Interviewer: An arginine on a strand, close to a pair of aspartates, marks this site on a glyoxalase-like domain-containing protein from Nocardia.

The target reads: MQLKEIATPQDWADTYRELFGLPYVRVTSPGYVVLPLVESVAAVNTPEPLGALVLGEMTVRGIPGPVLVREHPPRRTFLAVFDGYPDLDRTARLDRQGVDIASHRSNVILPTGFGRHTHEGRWWARAPQRDESLPLLSEIVAAVERIAS

Our starting 72-residue minibinder reads: MTAAERRRERNRRIVAILQPRLLARSLEAFEGDVRQFLGRPPTDADIEAQSDEFAEIYAGNAIEAGYIEPDD

Predicted starting complex, target first:
Amino acid sequence: MQLKEIATPQDWADTYRELFGLPYVRVTSPGYVVLPLVESVAAVNTPEPLGALVLGEMTVRGIPGPVLVREHPPRRTFLAVFDGYPDLDRTARLDRQGVDIASHRSNVILPTGFGRHTHEGRWWARAPQRDESLPLLSEIVAAVERIAS
Amino acid sequence: MTAAERRRERNRRIVAILQPRLLARSLEAFEGDVRQFLGRPPTDADIEAQSDEFAEIYAGNAIEAGYIEPDD
Repeated sequence: MQLKEIATPQDWADTYRELFGLPYVRVTSPGYVVLPLVESVAAVNTPEPLGALVLGEMTVRGIPGPVLVREHPPRRTFLAVFDGYPDLDRTARLDRQGVDIASHRSNVILPTGFGRHTHEGRWWARAPQRDESLPLLSEIVAAVERIAS
Repeated sequence: MTAAERRRERNRRIVAILQPRLLARSLEAFEGDVRQFLGRPPTDADIEAQSDEFAEIYAGNAIEAGYIEPDD
């Protein structure tokens, strides 16, 4: 079955969990599919222009993992394995670039379609792949810091 | 004041600067989702009406472990 044939939010949630290994993905109100940022899952959020450069840097360095784009406001979200927060000084420098780290009290809305015109206003700049591990948070933060320096 | 107390005060000041900025970005994200859901720019009334629908998604955005005071 091609992924384009997944019809319901629950089918998408099952696919994200079972095929792509994204834990605890579930349907929530108002019918969106969400990845809760619990335990070892975290995310880095950037403004879209910076995020495009960061994805390029990650690609050059061989850092894998899915990268989400949201339309309103235009931002990128980099899914990661949590391996610790940067210290407060680094966090403040990231903040000045519009970059934040989402943690165990947040959720990430996932697209339930392919292409850029999903009803959630999200799409994959780099799609998750079967059996692909998420990169470490520290690897993504380092890539951001290299671009923004 | 001790070195530990000075570090806690400095961290508190940093967190006090960062928390409203993080909250503002989170609110912008939430309002963007309401816009996407409605298919039009939301009013203040729309934001209020949709807050319960999105509350589960955006719960906890105001507090991150890295921004909490060190004595937790």

How solid is the evidence?

Designer: Every structure and outcome here is computed, with no measured affinity behind it. That arginine is the target's R75, and the binder's first helix runs past it. Each candidate is compared with the baseline, the best design so far.

Interviewer: Take R25M, E53I, E64T and A65M. Binder R25 bonds to target R75's backbone and pairs with D95 and D100. E53 bonds to target S29, E64 to target S103, and A65 has no steady partner. Harmful or helpful?

Designer: Very harmful, the prediction says. No reliable pose emerges. Methionine cannot make R25's salt bridges, a plausible cause, though the other replacements may contribute.

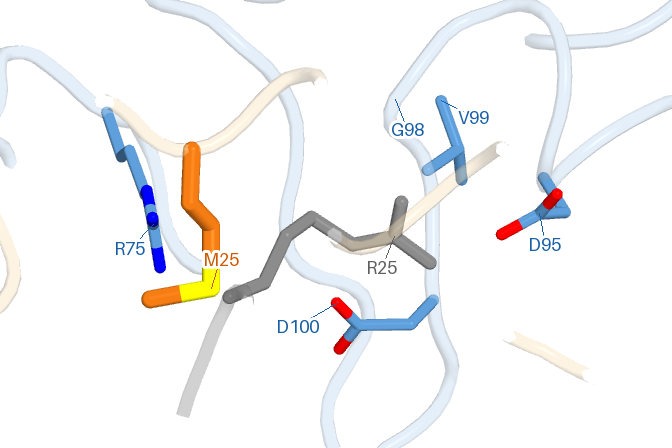
R25M overlaid on the earlier pose near target R75, D95 and D100, with the old side chain gray, the new orange and target residues blue. The close-ups each come from a single predicted structure, whose polar contacts are dashed; the discussion ignores those that don't recur across predictions.

Interviewer: Next, L22K and E56D. L22 rests on target D100, while E56 engages target R26, T28 and N107. Do they weaken or strengthen binding?

Designer: They strengthen predicted binding and enter the baseline. K22 hydrogen-bonds to target I101's backbone, and D56 keeps T28 but loses the R26 salt bridge. Lysine probably suits the acidic surroundings better than leucine, though neither replacement is isolated.

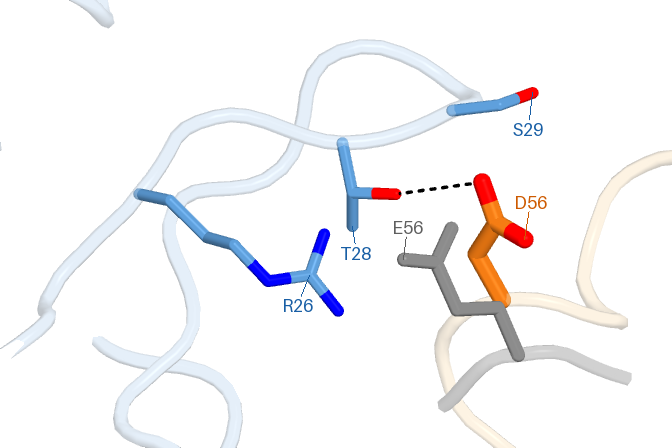
E56D beside target R26, T28 and S29.

Interviewer: Consider D56S and I57L. D56 bonds to target T28, and I57 lies against target T28, Y32, V34 and I109. Has binding improved over the baseline?

Designer: No, predicted binding declines sharply. S56 trades T28 for a backbone bond to target N107, and L57 loses V34. Leucine branches differently from isoleucine and may fit this strand surface less well.

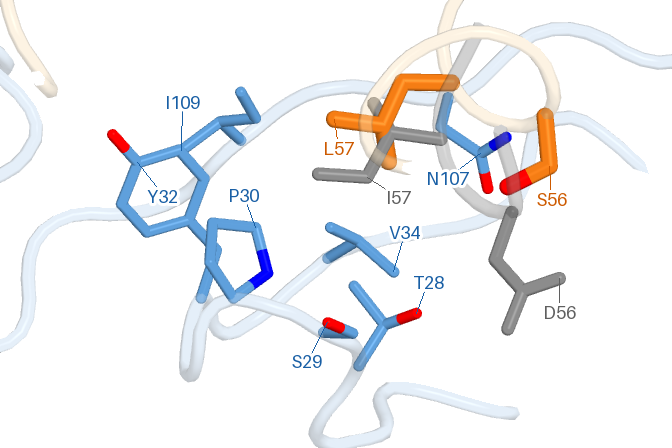
I57L and D56S near target T28, Y32, V34 and I109.

Interviewer: Imagine L18E with Y58T. L18 sits against target T91, A92 and D95, and Y58 grazes target R70 and R122. How would affinity compare?

Designer: Much lower, by prediction. E18 hardly reaches the target helix, and T58 has no steady partner. Putting a carboxylate beside D95 probably costs packing and adds repulsion.

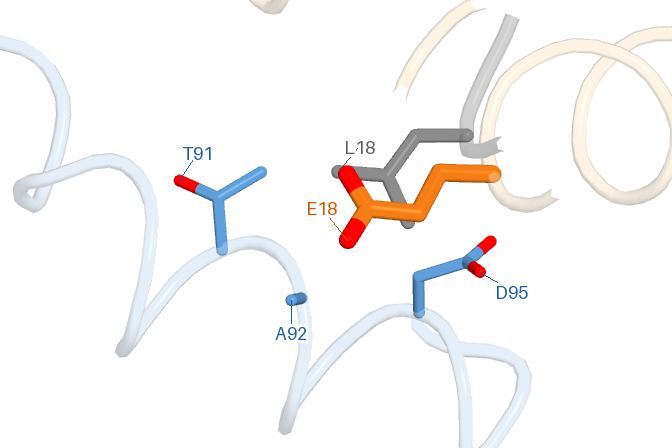
L18E near target T91, A92 and D95.

Interviewer: Now I14L, R21K, E28D and Y67H. On the target, I14 touches L88, R21 pairs with D95, E28 pairs with R75, and Y67 meets Y85 and H104. Does this candidate outperform the baseline?

Designer: No, it is predicted on par, so the baseline stays. K21 and D28 keep their salt bridges, which may explain the tolerance, even as L14 loosens and H67 lets go.

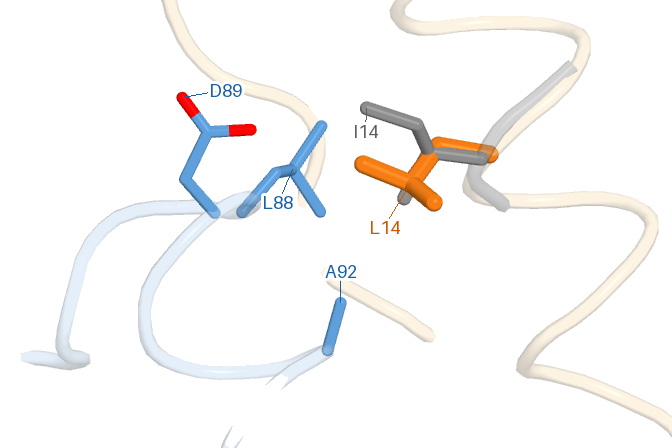
I14L near target L88, D89 and A92.

Interviewer: Try E28R, A29L, R35A and E64L. On the target, E28 pairs with R75, A29's backbone bonds to R70, R35 touches H72, and E64 meets A102, H104 and S106. Is binding unchanged?

Designer: No, modelled binding falls steeply. L29 gains packing, but R28 and A35 lose their partners, L64 makes only glancing contact, and R25 loses its bond to target R75. Reversing a charge beside R75 is one likely cause.

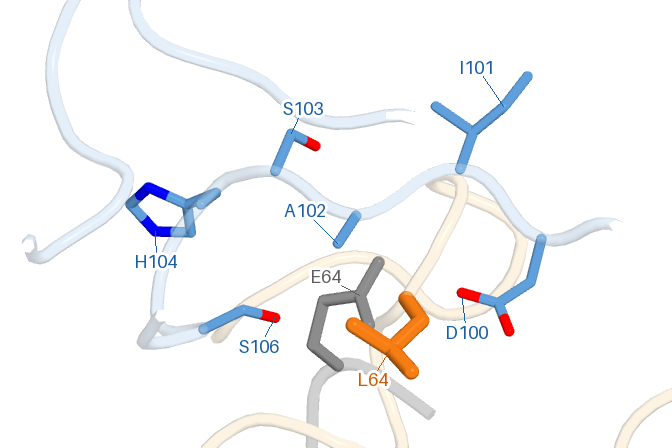
E64L near target A102, H104 and S106.

Interviewer: What about F37L and I68L? F37 lies on target P30, and I68 brushes target L88. Harmful or helpful?

Designer: Neither, by prediction, and they aren't kept. L37 skims target Y32 and L68 skims target T91. Swapping one hydrophobic side chain for another seems tolerable here.

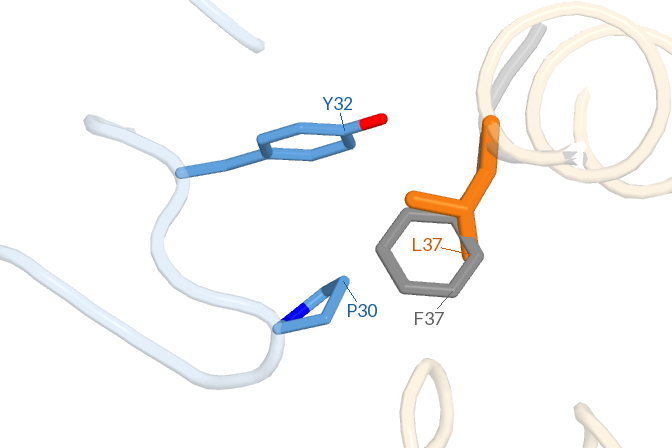
F37L near target P30 and Y32.

Interviewer: Then A29E and L38H. A29 offers target R70 only a backbone bond, and L38 has no steady contact. Weaker or stronger?

Designer: Stronger in the model, and both are carried forward. E29 keeps that bond, lies against target R70, P73 and R75, and forms a salt bridge with R75. H38 stays unengaged, so I suspect the acid between the arginines. The pose also shifts, costing the binder's R10, N11 and V15 their contacts.

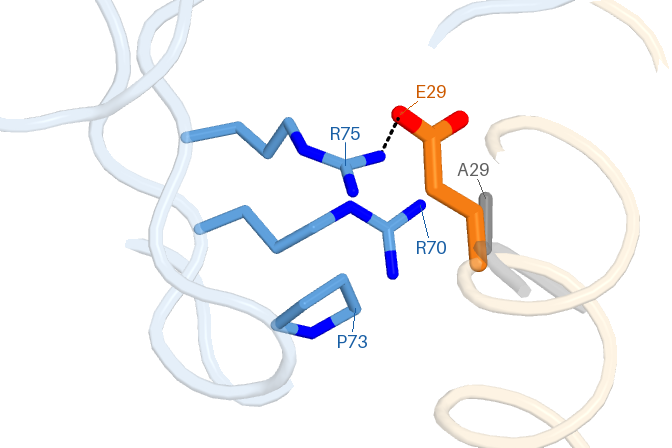
A29E among target R70, P73 and R75.

Interviewer: Take K22T and R25F. K22 engages target D95, D100 and I101, while R25 links target R75, D95 and D100. Has binding improved?

Designer: No, the prediction is far worse, with no dependable pose. Both positive charges facing those aspartates disappear, probably leaving them without partners.

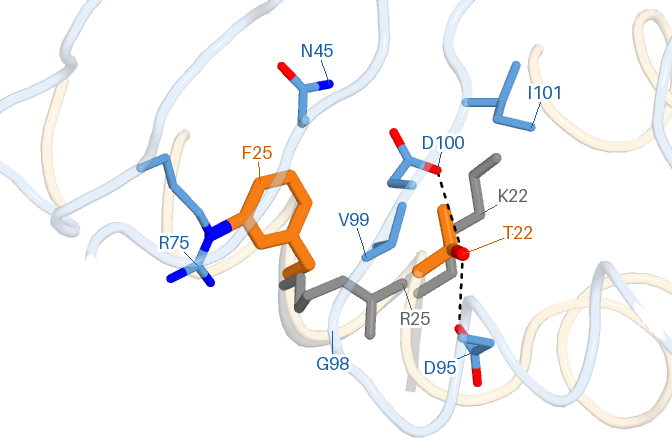
R25F and K22T near target R75, D95, D100 and I101.

Interviewer: Picture G32P and F37Q. Binder G32 grazes target H72, and F37 now rests on target Y32 and I109. How would affinity compare?

Designer: Far lower, computationally, and the binder can't be placed with confidence. Proline may disrupt the helix, and glutamine removes a hydrophobic contact. Either could be responsible.

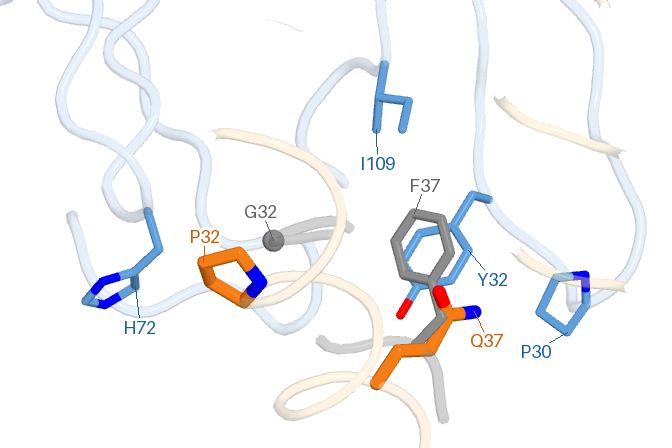
F37Q and G32P overlaid on the earlier pose near target Y32, H72 and I109.

Interviewer: Now R25Y and A65I. R25 holds target R75, D95 and D100, and A65 touches target Y85. Does this outperform the baseline?

Designer: No, it is predicted to underperform badly, without a convincing pose. Tyrosine can hydrogen-bond but lacks arginine's charge, and isoleucine might crowd Y85.

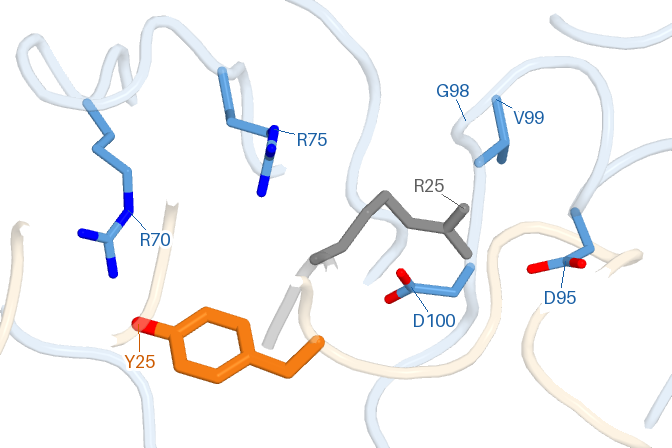
R25Y overlaid on the earlier pose near target R75, D95 and D100.

Interviewer: Consider P20Y and R21L. P20 skims target D95, while R21 has a backbone bond to D95 and leans on target R96. Do they leave binding unchanged?

Designer: No, computed binding drops greatly and the pose becomes uncertain. Lysine was tolerated at 21, so positive charge may matter there, though replacing proline could also reshape the helix.

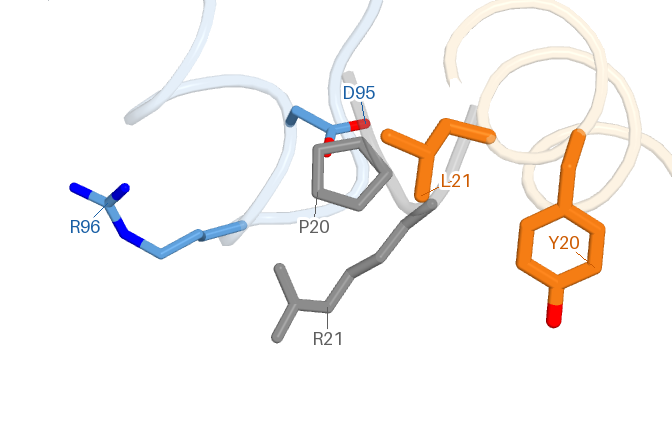
R21L and P20Y overlaid on the earlier pose near target D95 and R96.

Interviewer: Next, D46E, E53R, E64L and Y67F. D46 and E53 have no steady partners. E64 bonds to target Y85 and H104, and Y67 bonds to target P86 and T91 while touching D87 and L88. Harmful or helpful?

Designer: Helpful, the model suggests, and all four join the baseline. L64 settles on target H104, F67 keeps the ring packing, and binder R10, N11 and V15 regain their contacts. Nonpolar packing may suffice at this end. But E46 touches nothing steadily, R53 sits near the like-charged target R105, and E64L appeared in a losing candidate, so credit is unclear.

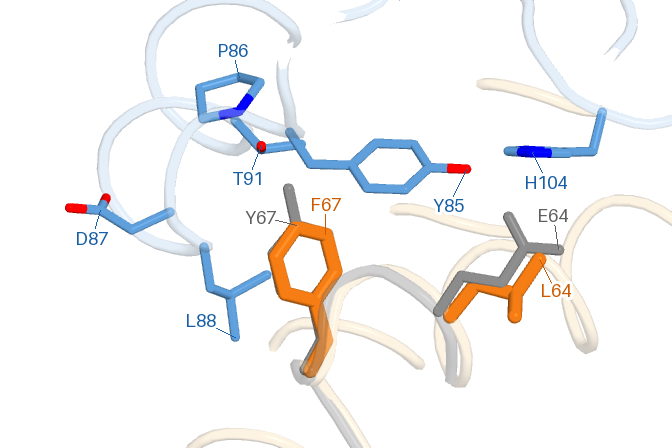
Y67F and E64L near target Y85, L88, T91 and H104.

Interviewer: Try D33Y and D56Y. D33 pairs with target R70 and R122, and D56 now pairs with target R105. Weaker or stronger?

Designer: Much weaker, as predicted. Y33 lies against target I109 and R122, and Y56 against R105. Ring packing apparently cannot repay the lost salt bridges.

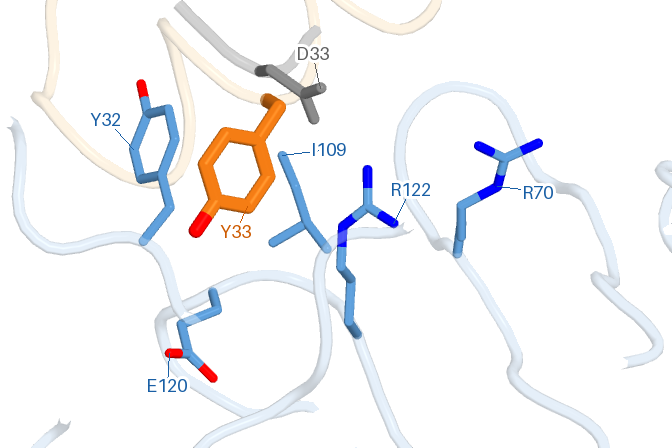
D33Y near target R70, I109 and R122.

Interviewer: And E29D with R53V? E29 pairs with target R75, and R53 sits near target R105. Has binding improved?

Designer: No, predicted binding is on a par, and the baseline stands. D29 pairs with both R70 and R75 on the target, suggesting either acid serves. V53 has no steady contact, and removing the like charge brings no evident gain.

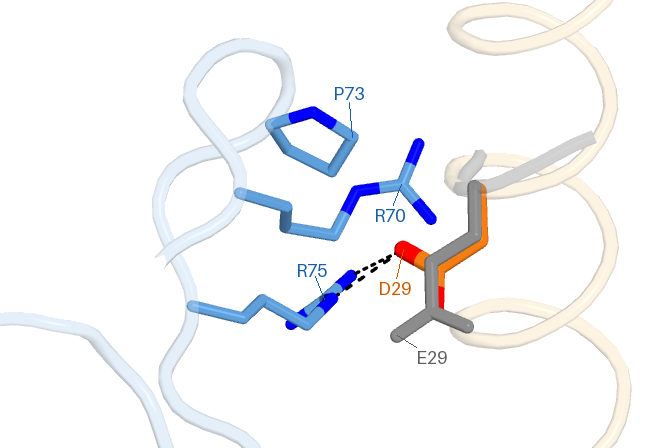
E29D among target R70, P73 and R75.

Interviewer: Imagine R21K with I57L. R21 pairs with target D95, and I57 now rests on target R105. How would affinity compare?

Designer: Far lower in the model. K21 keeps only a backbone bond to D95, L57 still touches R105, and binder R10, N11 and V15 disengage. R21K was tolerated earlier, whereas I57L has now accompanied two large declines. That casts suspicion on leucine, though its own contacts don't explain this drop.

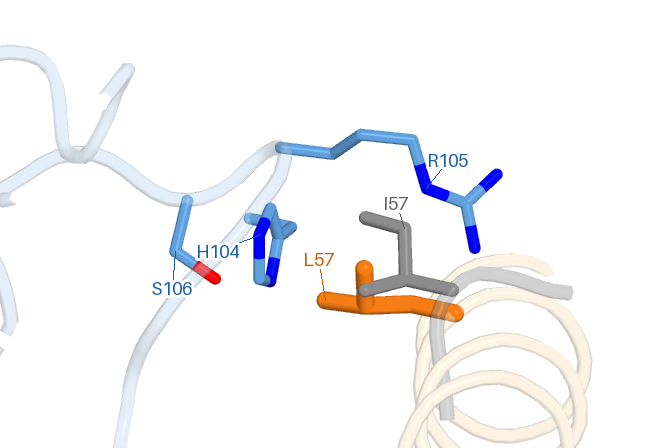
I57L near target H104, R105 and S106.

Interviewer: Take I57S, Y58F, N61F and A65G. On the target, I57 touches R105, N61 bonds to S103 and H104, and A65 touches Y85. Y58 has no steady partner. Does this outperform the baseline?

Designer: No, it is predicted to underperform. S57 and G65 make only faint contact, F58 stays unengaged, and F61 exchanges hydrogen bonds for packing on Y85. The second helix probably loses some grip.

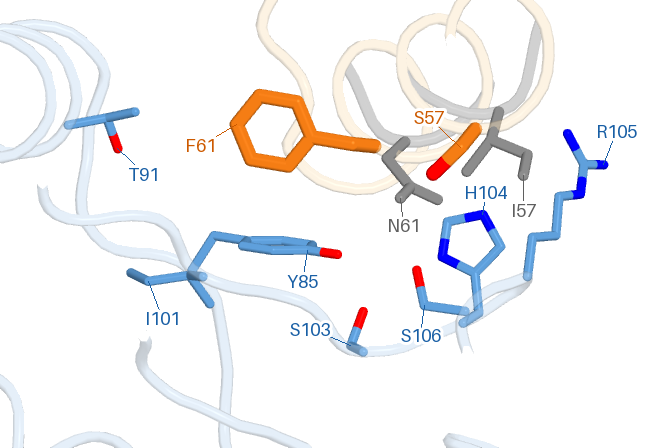
N61F and I57S near target Y85, S103, H104 and R105.

Interviewer: Consider R25Y, E29W, G32S and F37H. On the target, R25 pairs with D95 and D100, E29 pairs with R75, G32 brushes H72, and F37 meets Y32, I109 and E120. Is binding unchanged?

Designer: No, expected binding plunges, and no credible pose remains. Bulky neutral rings replace complementary charges. Every candidate lacking R25 loses its pose, though each carries other replacements too.

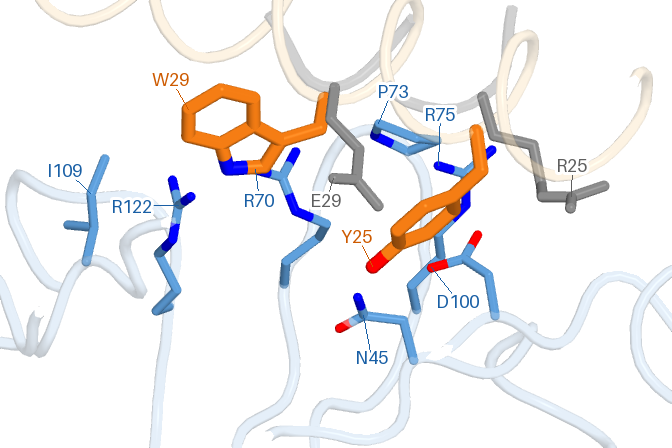
E29W and R25Y overlaid on the earlier pose near target R70, R75 and D100.

Interviewer: Which design comes out best?

Designer: The one carrying L22K, A29E, L38H, D46E, E53R, E56D, E64L and Y67F. It is predicted to bind far better than the start, with a confidently modelled interface.

Its sequence is: MTAAERRRERNRRIVAILQPRKLARSLEEFEGDVRQFHGRPPTDAEIEAQSDRFADIYAGNAILAGFIEPDD

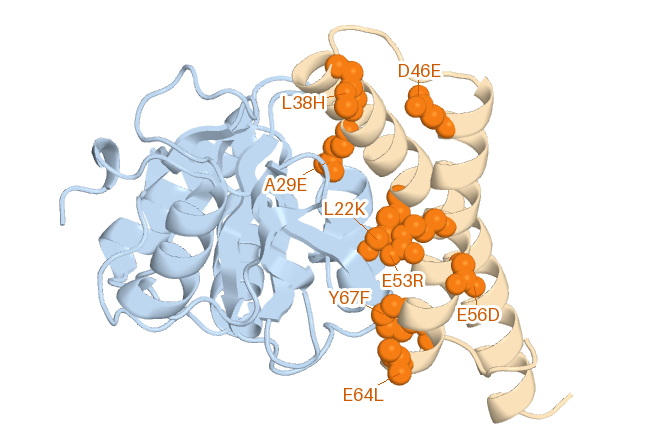
The final complex, with the target pale blue, the binder pale orange and side chains differing from the start as orange spheres.

Interviewer: What does this target want from a binder?

Designer: The predictions favor matched charges along the first helix: arginine at 25 and positive side chains at 21 and 22 near target D95 and D100, then acids at 28, 29 and 33 facing target R70, R75 and R122. They favor hydrophobic residues at 14, 15, 18 and 67 against the target helix around L88, and at 37 near target Y32 and I109. On the second helix, they favor aspartate at 56 and isoleucine at 57 by target R105, with asparagine at 61 for hydrogen bonding.

They disfavor trading those salt bridges for aromatic rings, an acid at 18, a positive charge at 28, proline at 32 and leucine at 57. Since the replacements come in groups, each single-position preference remains an inference.